Designing a nanobody against a bacterial carrier domain

The target is a small carrier domain-containing protein from bacteria. The site is a mostly helical surface, with hydrophobic side chains set among polar and acidic ones.

Target sequence: MKHEQLVREFFARNAASSLPEGQDGLDVYYLDAGLIDSFGIVTMISDFESALGITFTAEDMQSYEFQTVGGLIGILDRLAASSAA

Starting nanobody: QVKLEESGGGLVQAGGSLRLSCAASERLDSNYLIAWFRQAPGAEREFVAVIGNSGGETYYADSVKGRFTISRDNAKVTVYLQMNNLKREDTAVYFCAVFPLRYIGGLLDLARYWGQGTQVTVSS

A model of the two together, with the target as the first chain:
Amino acid sequence: MKHEQLVREFFARNAASSLPEGQDGLDVYYLDAGLIDSFGIVTMISDFESALGITFTAEDMQSYEFQTVGGLIGILDRLAASSAA
Amino acid sequence: QVKLEESGGGLVQAGGSLRLSCAASERLDSNYLIAWFRQAPGAEREFVAVIGNSGGETYYADSVKGRFTISRDNAKVTVYLQMNNLKREDTAVYFCAVFPLRYIGGLLDLARYWGQGTQVTVSS
Repeated sequence: MKHEQLVREFFARNAASSLPEGQDGLDVYYLDAGLIDSFGIVTMISDFESALGITFTAEDMQSYEFQTVGGLIGILDRLAASSAA
Repeated sequence: QVKLEESGGGLVQAGGSLRLSCAASERLDSNYLIAWFRQAPGAEREFVAVIGNSGGETYYADSVKGRFTISRDNAKVTVYLQMNNLKREDTAVYFCAVFPLRYIGGLLDLARYWGQGTQVTVSS
């Protein structure tokens, strides 16, 4: 997972509490857990799009993967790889 | 469907000010967030500012902090971006974006809709 540190650093700066270490942190449903609110989600999308030169699609944003920390990292890895090609 | 119309762009000297408006086709209440983005020629679209849906919470890109202010009217149909101390680097098409916030089965159904954009050009 190439973007795990980027995502963990975002949550460290912006979330109400720390993510667990390891796989437990990756499995967190951050939208359901109240870890970050809808305002934070908009800033998250905007920051990652700018930092990586990517654009989340509507399909990505509505996916189950988008709901977990690990799934979000996977989406970022895929989108960044596609834009580099 | 929420429709957005930006206005207030134009040509301005460096150091000057402009106020952008984003008018919505319906009331923007707690089920929506509104943000400003911009796209300079040859660049990716980048975040500028967002305003929260109830508490006046704001967040700004580092490049505009202290110079730009996002706000909205009491009727919640217009969002503003006051741009002060403009720099050449601020030259871009400015877009407002709306994020309807819907939960379907406990999952966030996030979407993003764009306005058509308004050109801001900052000359020396």

Numbering runs sequentially along each chain, without an antibody scheme. All structures and binding outcomes here are computer predictions, not measurements. Each variant is built on and compared with the reference, the best design so far.

What do Tyr103→Phe and Asp109→Gln do in the binder's CDR3 loop? Tyr103 grazes target Leu31, and Asp109 hydrogen-bonds to target Gln62.

Result: Predicted affinity increases, and this variant becomes the reference. Phe103 packs against Leu31, while Gln109 only brushes target Gln62 and Gln67. Better hydrophobic contact may help, as may shedding a negative charge near an acidic target.

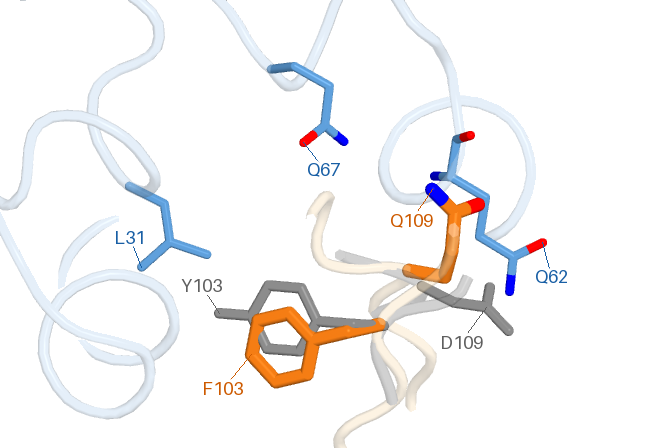
Tyr103→Phe and Asp109→Gln beside target Leu31, Gln62 and Gln67, with old side chains gray, new ones orange and target residues blue. These views use one predicted model apiece and draw its polar contacts as dashes; some don't hold up in repeat predictions, and the text doesn't count them.

How do Leu110→Val and Ala111→Tyr fare in CDR3? Leu110 rests on target Met61 and Phe66, and Ala111 skims Met61 and Gln62.

Result: Predicted affinity holds steady, so the reference stays. Val110 keeps the packing and adds a backbone hydrogen bond to Met61, and Tyr111 lies against Gln62, without evident benefit.

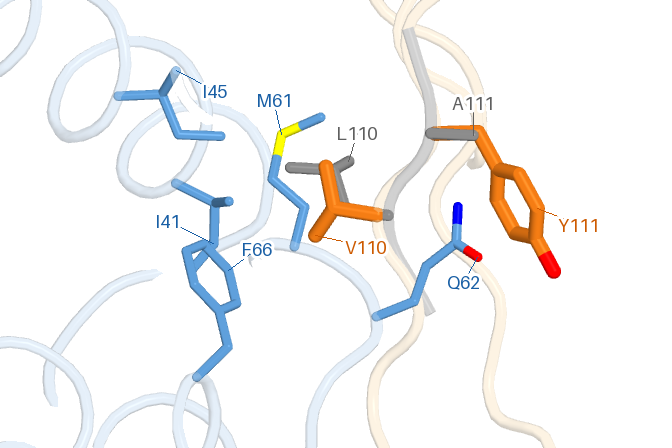
Leu110→Val and Ala111→Tyr near target Met61, Gln62 and Phe66.

What about Thr58→Met in CDR2 with Leu107→Gly in CDR3? Thr58 hardly reaches target Phe39, whereas Leu107 covers target Tyr29, Tyr64 and Gln67.

Result: The pair is predicted to be damaging and is dropped. Met58 remains peripheral, Gly107 merely grazes Gln67, and binder Tyr59 loses its hydrogen bond to target Asp47. Uncovering the target's tyrosines is a plausible cost.

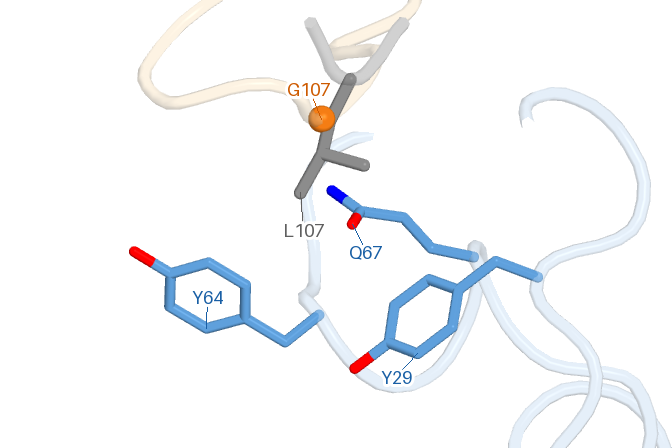
Leu107→Gly beside target Tyr29, Tyr64 and Gln67.

Do Tyr59→Phe in CDR2 and Leu108→Met in CDR3 matter? Tyr59 touches target Phe39 and Thr43 and hydrogen-bonds to Asp47. Leu108 packs against target Leu31 and Ile41.

Result: They are predicted to be tolerated, leaving the reference unchanged. Phe59 retains only Thr43, while Met108 trades Ile41 for packing on target Phe66 and Gln67. The Asp47 bond appears dispensable.

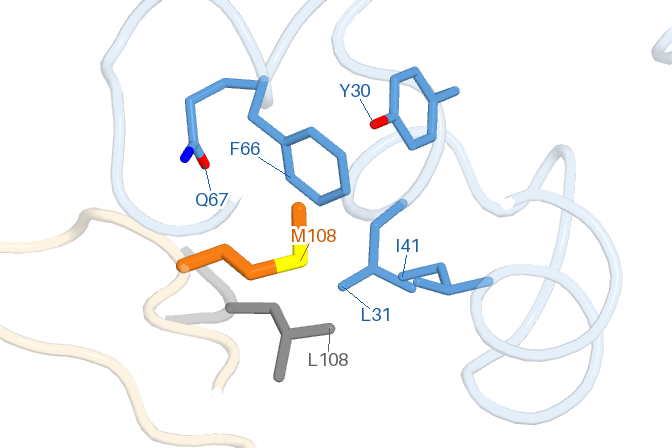
Leu108→Met among target Leu31, Ile41, Phe66 and Gln67.

What happens with Gly52→Asp and Asn53→Trp in CDR2? Gly52 just reaches target Phe39, and Asn53 has no lasting target contact.

Result: Predicted affinity increases, giving a new reference. Asp52 and binder Leu33 now pack against Phe39, and framework Glu44 meets target Ser50, though Trp53 finds no stable partner. Fuller coverage of Phe39 may help, but several contacts shift and neither substitution can take sole credit.

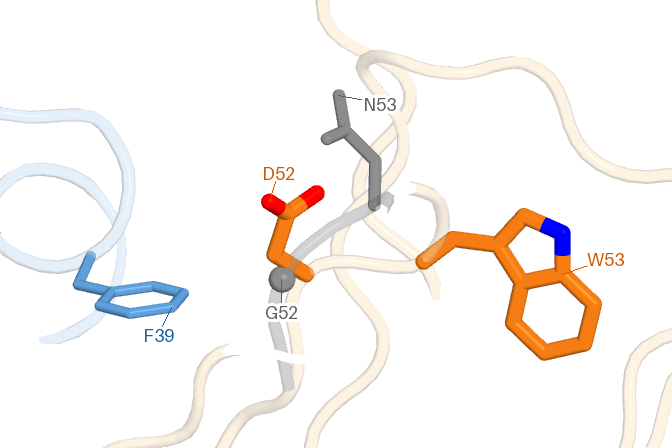
Gly52→Asp and Asn53→Trp near target Phe39, with the old binder overlaid on the new pose.

How does Tyr59→Phe combine with Arg112→His in CDR3? Tyr59 lies on target Phe39 and Thr43. Arg112 forms a salt bridge with target Glu49 and a hydrogen bond to the Phe56 backbone.

Result: Predicted affinity decreases sharply, with no reliable binding pose, and the variant is discarded. Since Phe59 is tolerated in an earlier variant, suspicion falls on histidine, which is shorter than arginine and mostly uncharged.

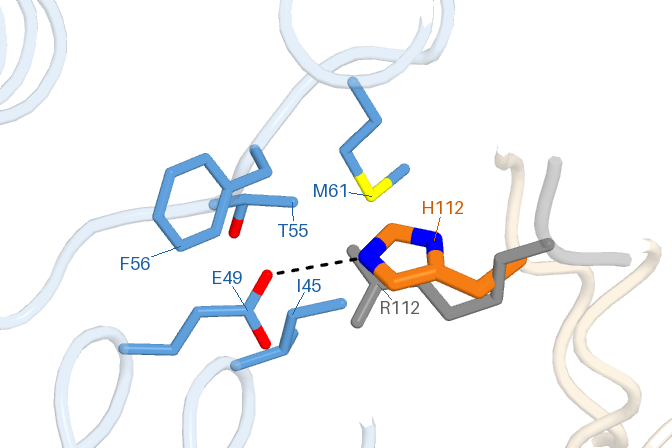
Arg112→His near target Glu49, Phe56 and Met61.

What follows from Phe99→Trp and Gln109→His in CDR3? Phe99 sits on target Val42, and Gln109 in this reference hydrogen-bonds to the backbone of target Gln62.

Result: The combination is predicted to be very damaging and is set aside. Trp99 reaches target Ile45 as well, but His109 loses the hydrogen bond and binder Phe103 leaves target Leu31. The larger rings may displace the loop.

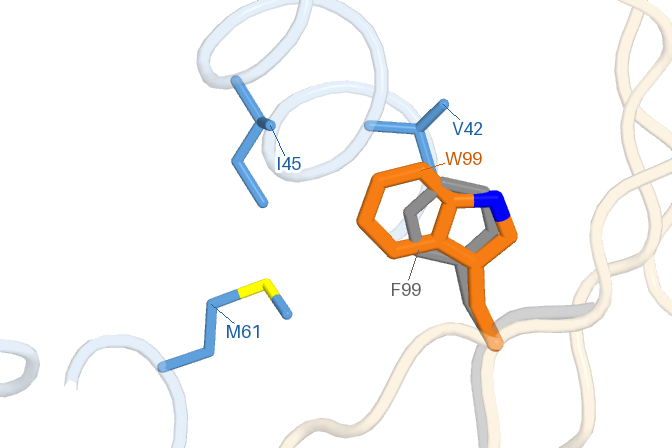
Phe99→Trp beside target Val42, Ile45 and Met61.

And Leu33→Phe in CDR1, together with Phe99→Ile and Leu110→Ala? Leu33 contacts target Ser38 and Phe39, Phe99 contacts Val42, and Leu110 contacts Met61 and Phe66.

Result: Predicted affinity decreases steeply, and the reference stands. No trustworthy pose emerges. Reshaping three hydrophobic contacts at once probably spoils the fit, though their separate effects are unknown.

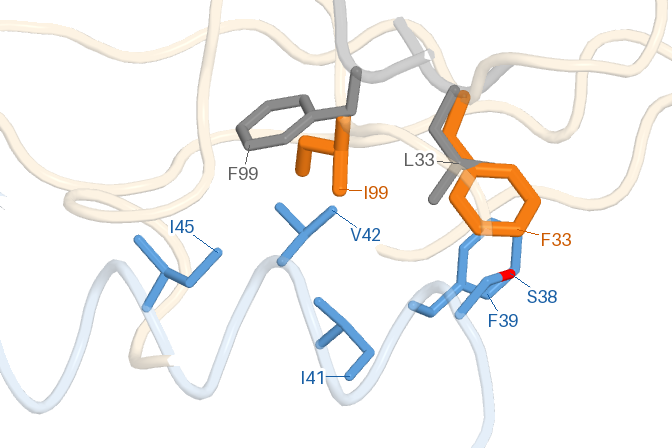
Leu33→Phe and Phe99→Ile near target Ser38, Phe39 and Val42, with the variant overlaid on the earlier pose.

What do Leu110→Val and Ala111→Tyr do now that CDR2 has changed? Leu110 still rests on target Met61 and Phe66, with Ala111 skimming Met61 and Gln62.

Result: The pair is predicted to be advantageous and joins the reference. Again Val110 adds a backbone hydrogen bond to Met61 and Tyr111 packs against Gln62. These local contacts match the earlier attempt, so the benefit may depend on the surrounding design.

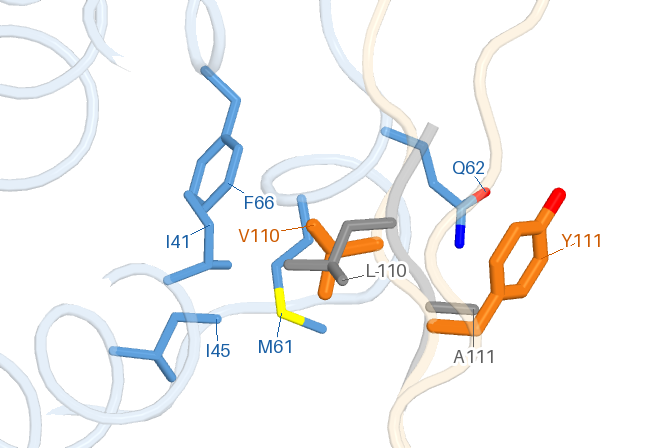
Leu110→Val and Ala111→Tyr beside target Met61, Gln62 and Phe66.

What is the effect of Glu57→Asp in CDR2 with Val110→Leu? Glu57 lies against target Phe39, and Val110 has both packing and a backbone bond with target Met61.

Result: Predicted affinity decreases, so neither is kept. Asp57 still touches Phe39, but Leu110 lacks that backbone bond, and packing on target Ser38, Ile41 and Val42 thins elsewhere. The smaller valine may let this loop settle closer.

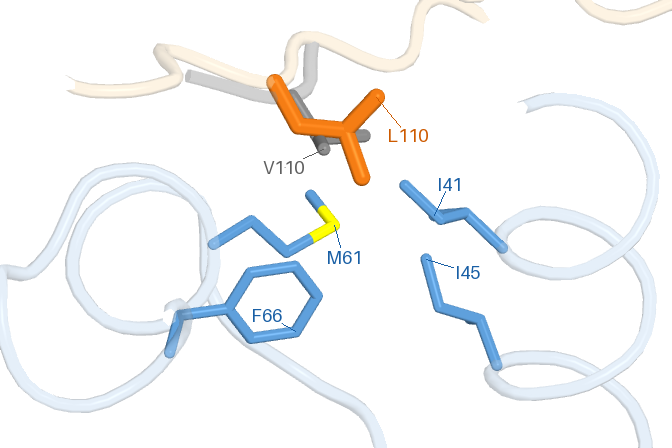
Val110→Leu among target Ile41, Ile45, Met61 and Phe66.

How does the binder respond to Leu108→Asn and Arg112→His? Leu108 packs against target Leu31 and Ile41, while Arg112 engages target Glu49, Phe56 and Met61.

Result: A large decrease in predicted affinity rules the variant out, and its pose is uncertain. Loss of the Glu49 salt bridge is a likely cause, as in the previous His112 variant.

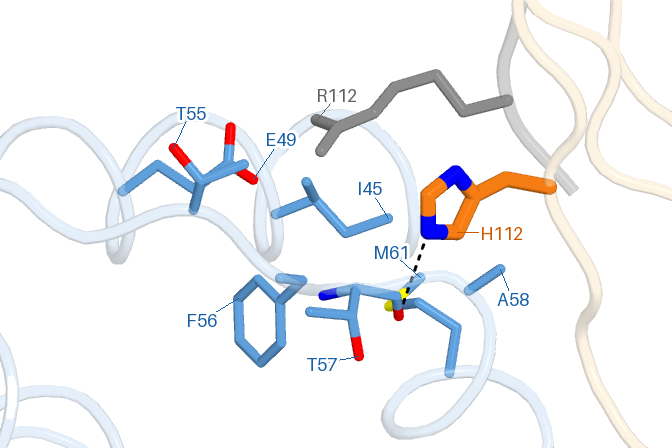
Arg112→His beside target Glu49, Phe56 and Met61.

What changes with Leu107→Arg and Leu108→Phe? Leu107 lies across target Tyr64 and Gln67, and Leu108 across Leu31 and Ile41.

Result: Predicted affinity is essentially level, and the reference remains. Arg107 keeps both contacts, presumably through its long aliphatic stem. Phe108 adds packing on target Tyr30, Phe66 and Gln67, so broader contact need not mean a better design.

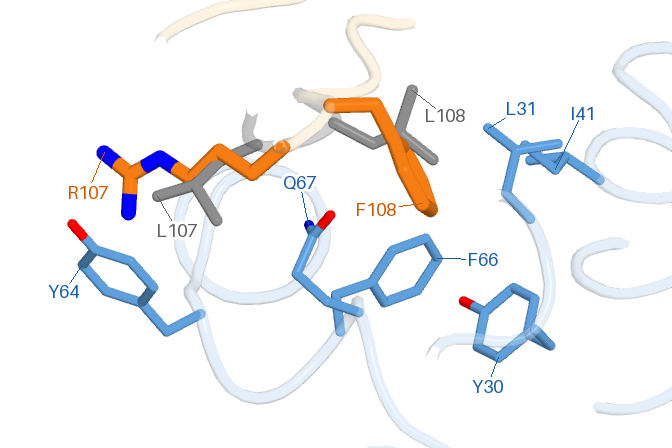
Leu107→Arg and Leu108→Phe near target Tyr30, Leu31, Tyr64 and Gln67.

What of Gly106→Leu, Val110→Leu and Arg112→Ser, all in CDR3? Gly106 brushes target Asp32, Val110 holds Met61 and Phe66, and Arg112 pairs with Glu49.

Result: The trio is predicted to be severely damaging, yields no dependable pose and is abandoned. Serine cannot form the salt bridge, which again implicates position 112, although the other substitutions may contribute.

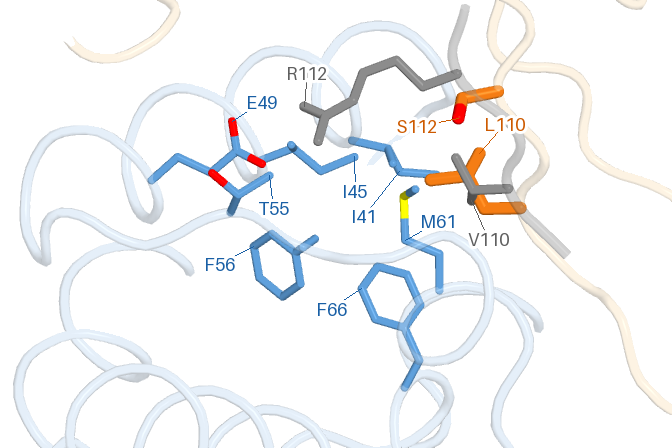
Val110→Leu and Arg112→Ser near target Glu49, Met61 and Phe66.

Where do Phe103→Val and Leu107→Trp lead? Phe103 touches target Leu31, and Leu107 touches Tyr64 and Gln67.

Result: Both together are predicted to be tolerated, and the reference is retained. Val103 loses steady contact, while Trp107 preserves leucine's partners. Position 107 seems to accept varied large side chains, and the contact at 103 looks optional.

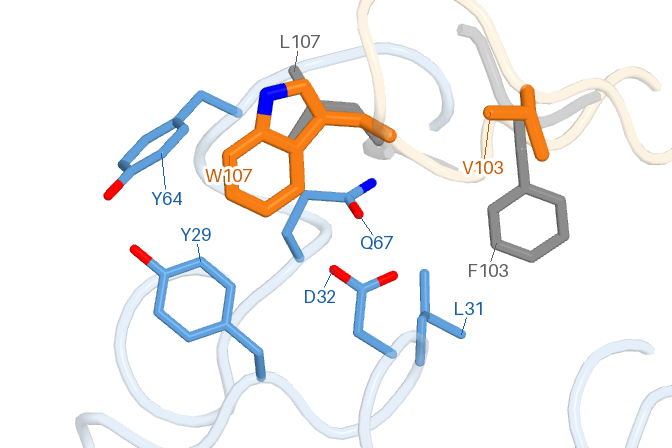
Phe103→Val and Leu107→Trp near target Leu31, Tyr64 and Gln67.

What do Pro100→Arg, Leu108→Asn and Tyr111→Leu do in CDR3? Pro100 has no persistent target contact, Leu108 packs against target Leu31 and Ile41, and Tyr111 against Gln62.

Result: Predicted affinity increases, and all three enter the reference. Asn108 keeps Leu31 and hydrogen-bonds to target Asp32. Arg100 has no stable partner and Leu111 only grazes Gln62, but binder Arg102 now hydrogen-bonds to that glutamine. The new polar bonds may outweigh the lost packing, though no substitution is isolated.

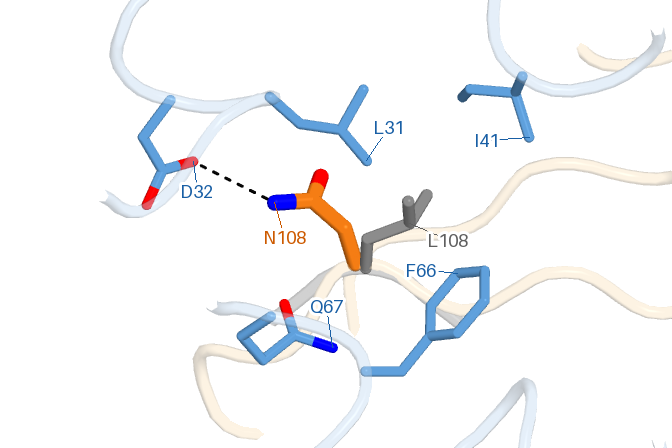
Leu108→Asn beside target Leu31, Asp32 and Gln67.

How do Tyr59→Leu and Asn108→Glu compare? Tyr59 spans target Phe39 and Thr43, and Asn108 hydrogen-bonds to target Asp32.

Result: They are predicted to be damaging and are not adopted. Leu59 loses Thr43, Glu108 places a negative charge near Asp32, and binder Arg102 releases target Gln62. Repulsion replacing a hydrogen bond is a likely contributor.

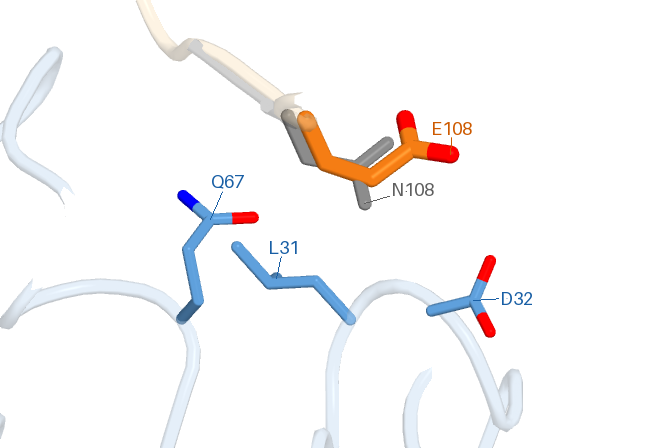
Asn108→Glu near target Leu31, Asp32 and Gln67.

What happens with Leu33→Trp and Asp52→Met? Both original residues pack against target Phe39, and Leu33 also touches Ser38.

Result: Predicted affinity decreases greatly, so the reference holds. Both replacements keep those contacts and Trp33 adds target Val42, but binder Phe37, Glu44 and Phe47 lose or change partners. The added bulk may shift the framework, though the contacts alone do not explain so large a drop.

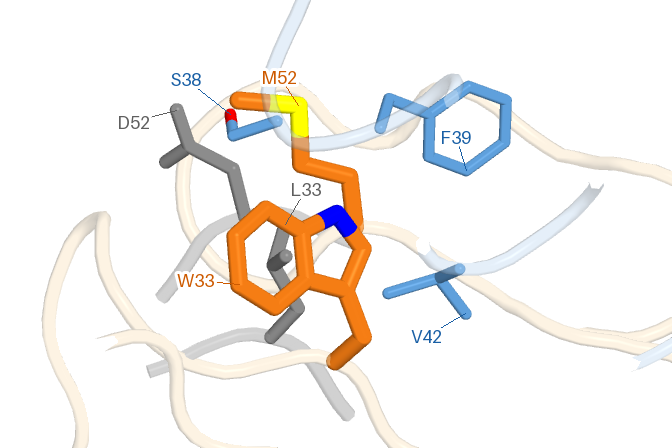
Leu33→Trp and Asp52→Met beside target Ser38, Phe39 and Val42.

The best design carries Gly52→Asp, Asn53→Trp, Pro100→Arg, Tyr103→Phe, Leu108→Asn, Asp109→Gln, Leu110→Val and Ala111→Leu. Its predicted affinity is far above that of the start, and its interface is modelled with confidence.

Final nanobody: QVKLEESGGGLVQAGGSLRLSCAASERLDSNYLIAWFRQAPGAEREFVAVIDWSGGETYYADSVKGRFTISRDNAKVTVYLQMNNLKREDTAVYFCAVFRLRFIGGLNQVLRYWGQGTQVTVSS

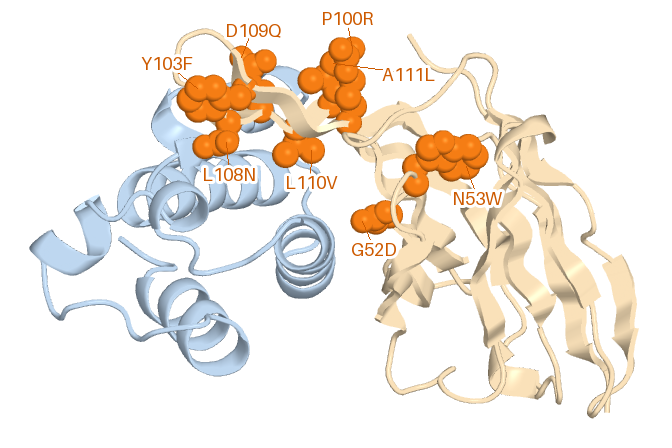
The final complex, with the target pale blue, the binder pale orange and side chains that differ from the start as orange spheres.

The predictions favor a binder that covers the target's hydrophobic patches with well-fitted side chains. Binder Leu33, Val50, Asp52, Glu57 and an aromatic residue at 59 surround target Phe39. Binder Phe47 and Phe99 cover target Val42, a compact Val110 sits on Met61 and Phe66, and a sizeable residue at 107 lies across Tyr64 and Gln67.

They also favor matched polar partners: binder Arg112 for target Glu49, a neutral hydrogen-bond donor such as Asn108 for Asp32, and Gln109 and Arg102 for Gln62. Every variant lacking Arg112 is predicted to bind far worse. With the caution that all substitutions come in combinations, the other things to avoid are bulky rings at 33, departures from phenylalanine at 99, glycine at 107 and a negative charge facing target Asp32.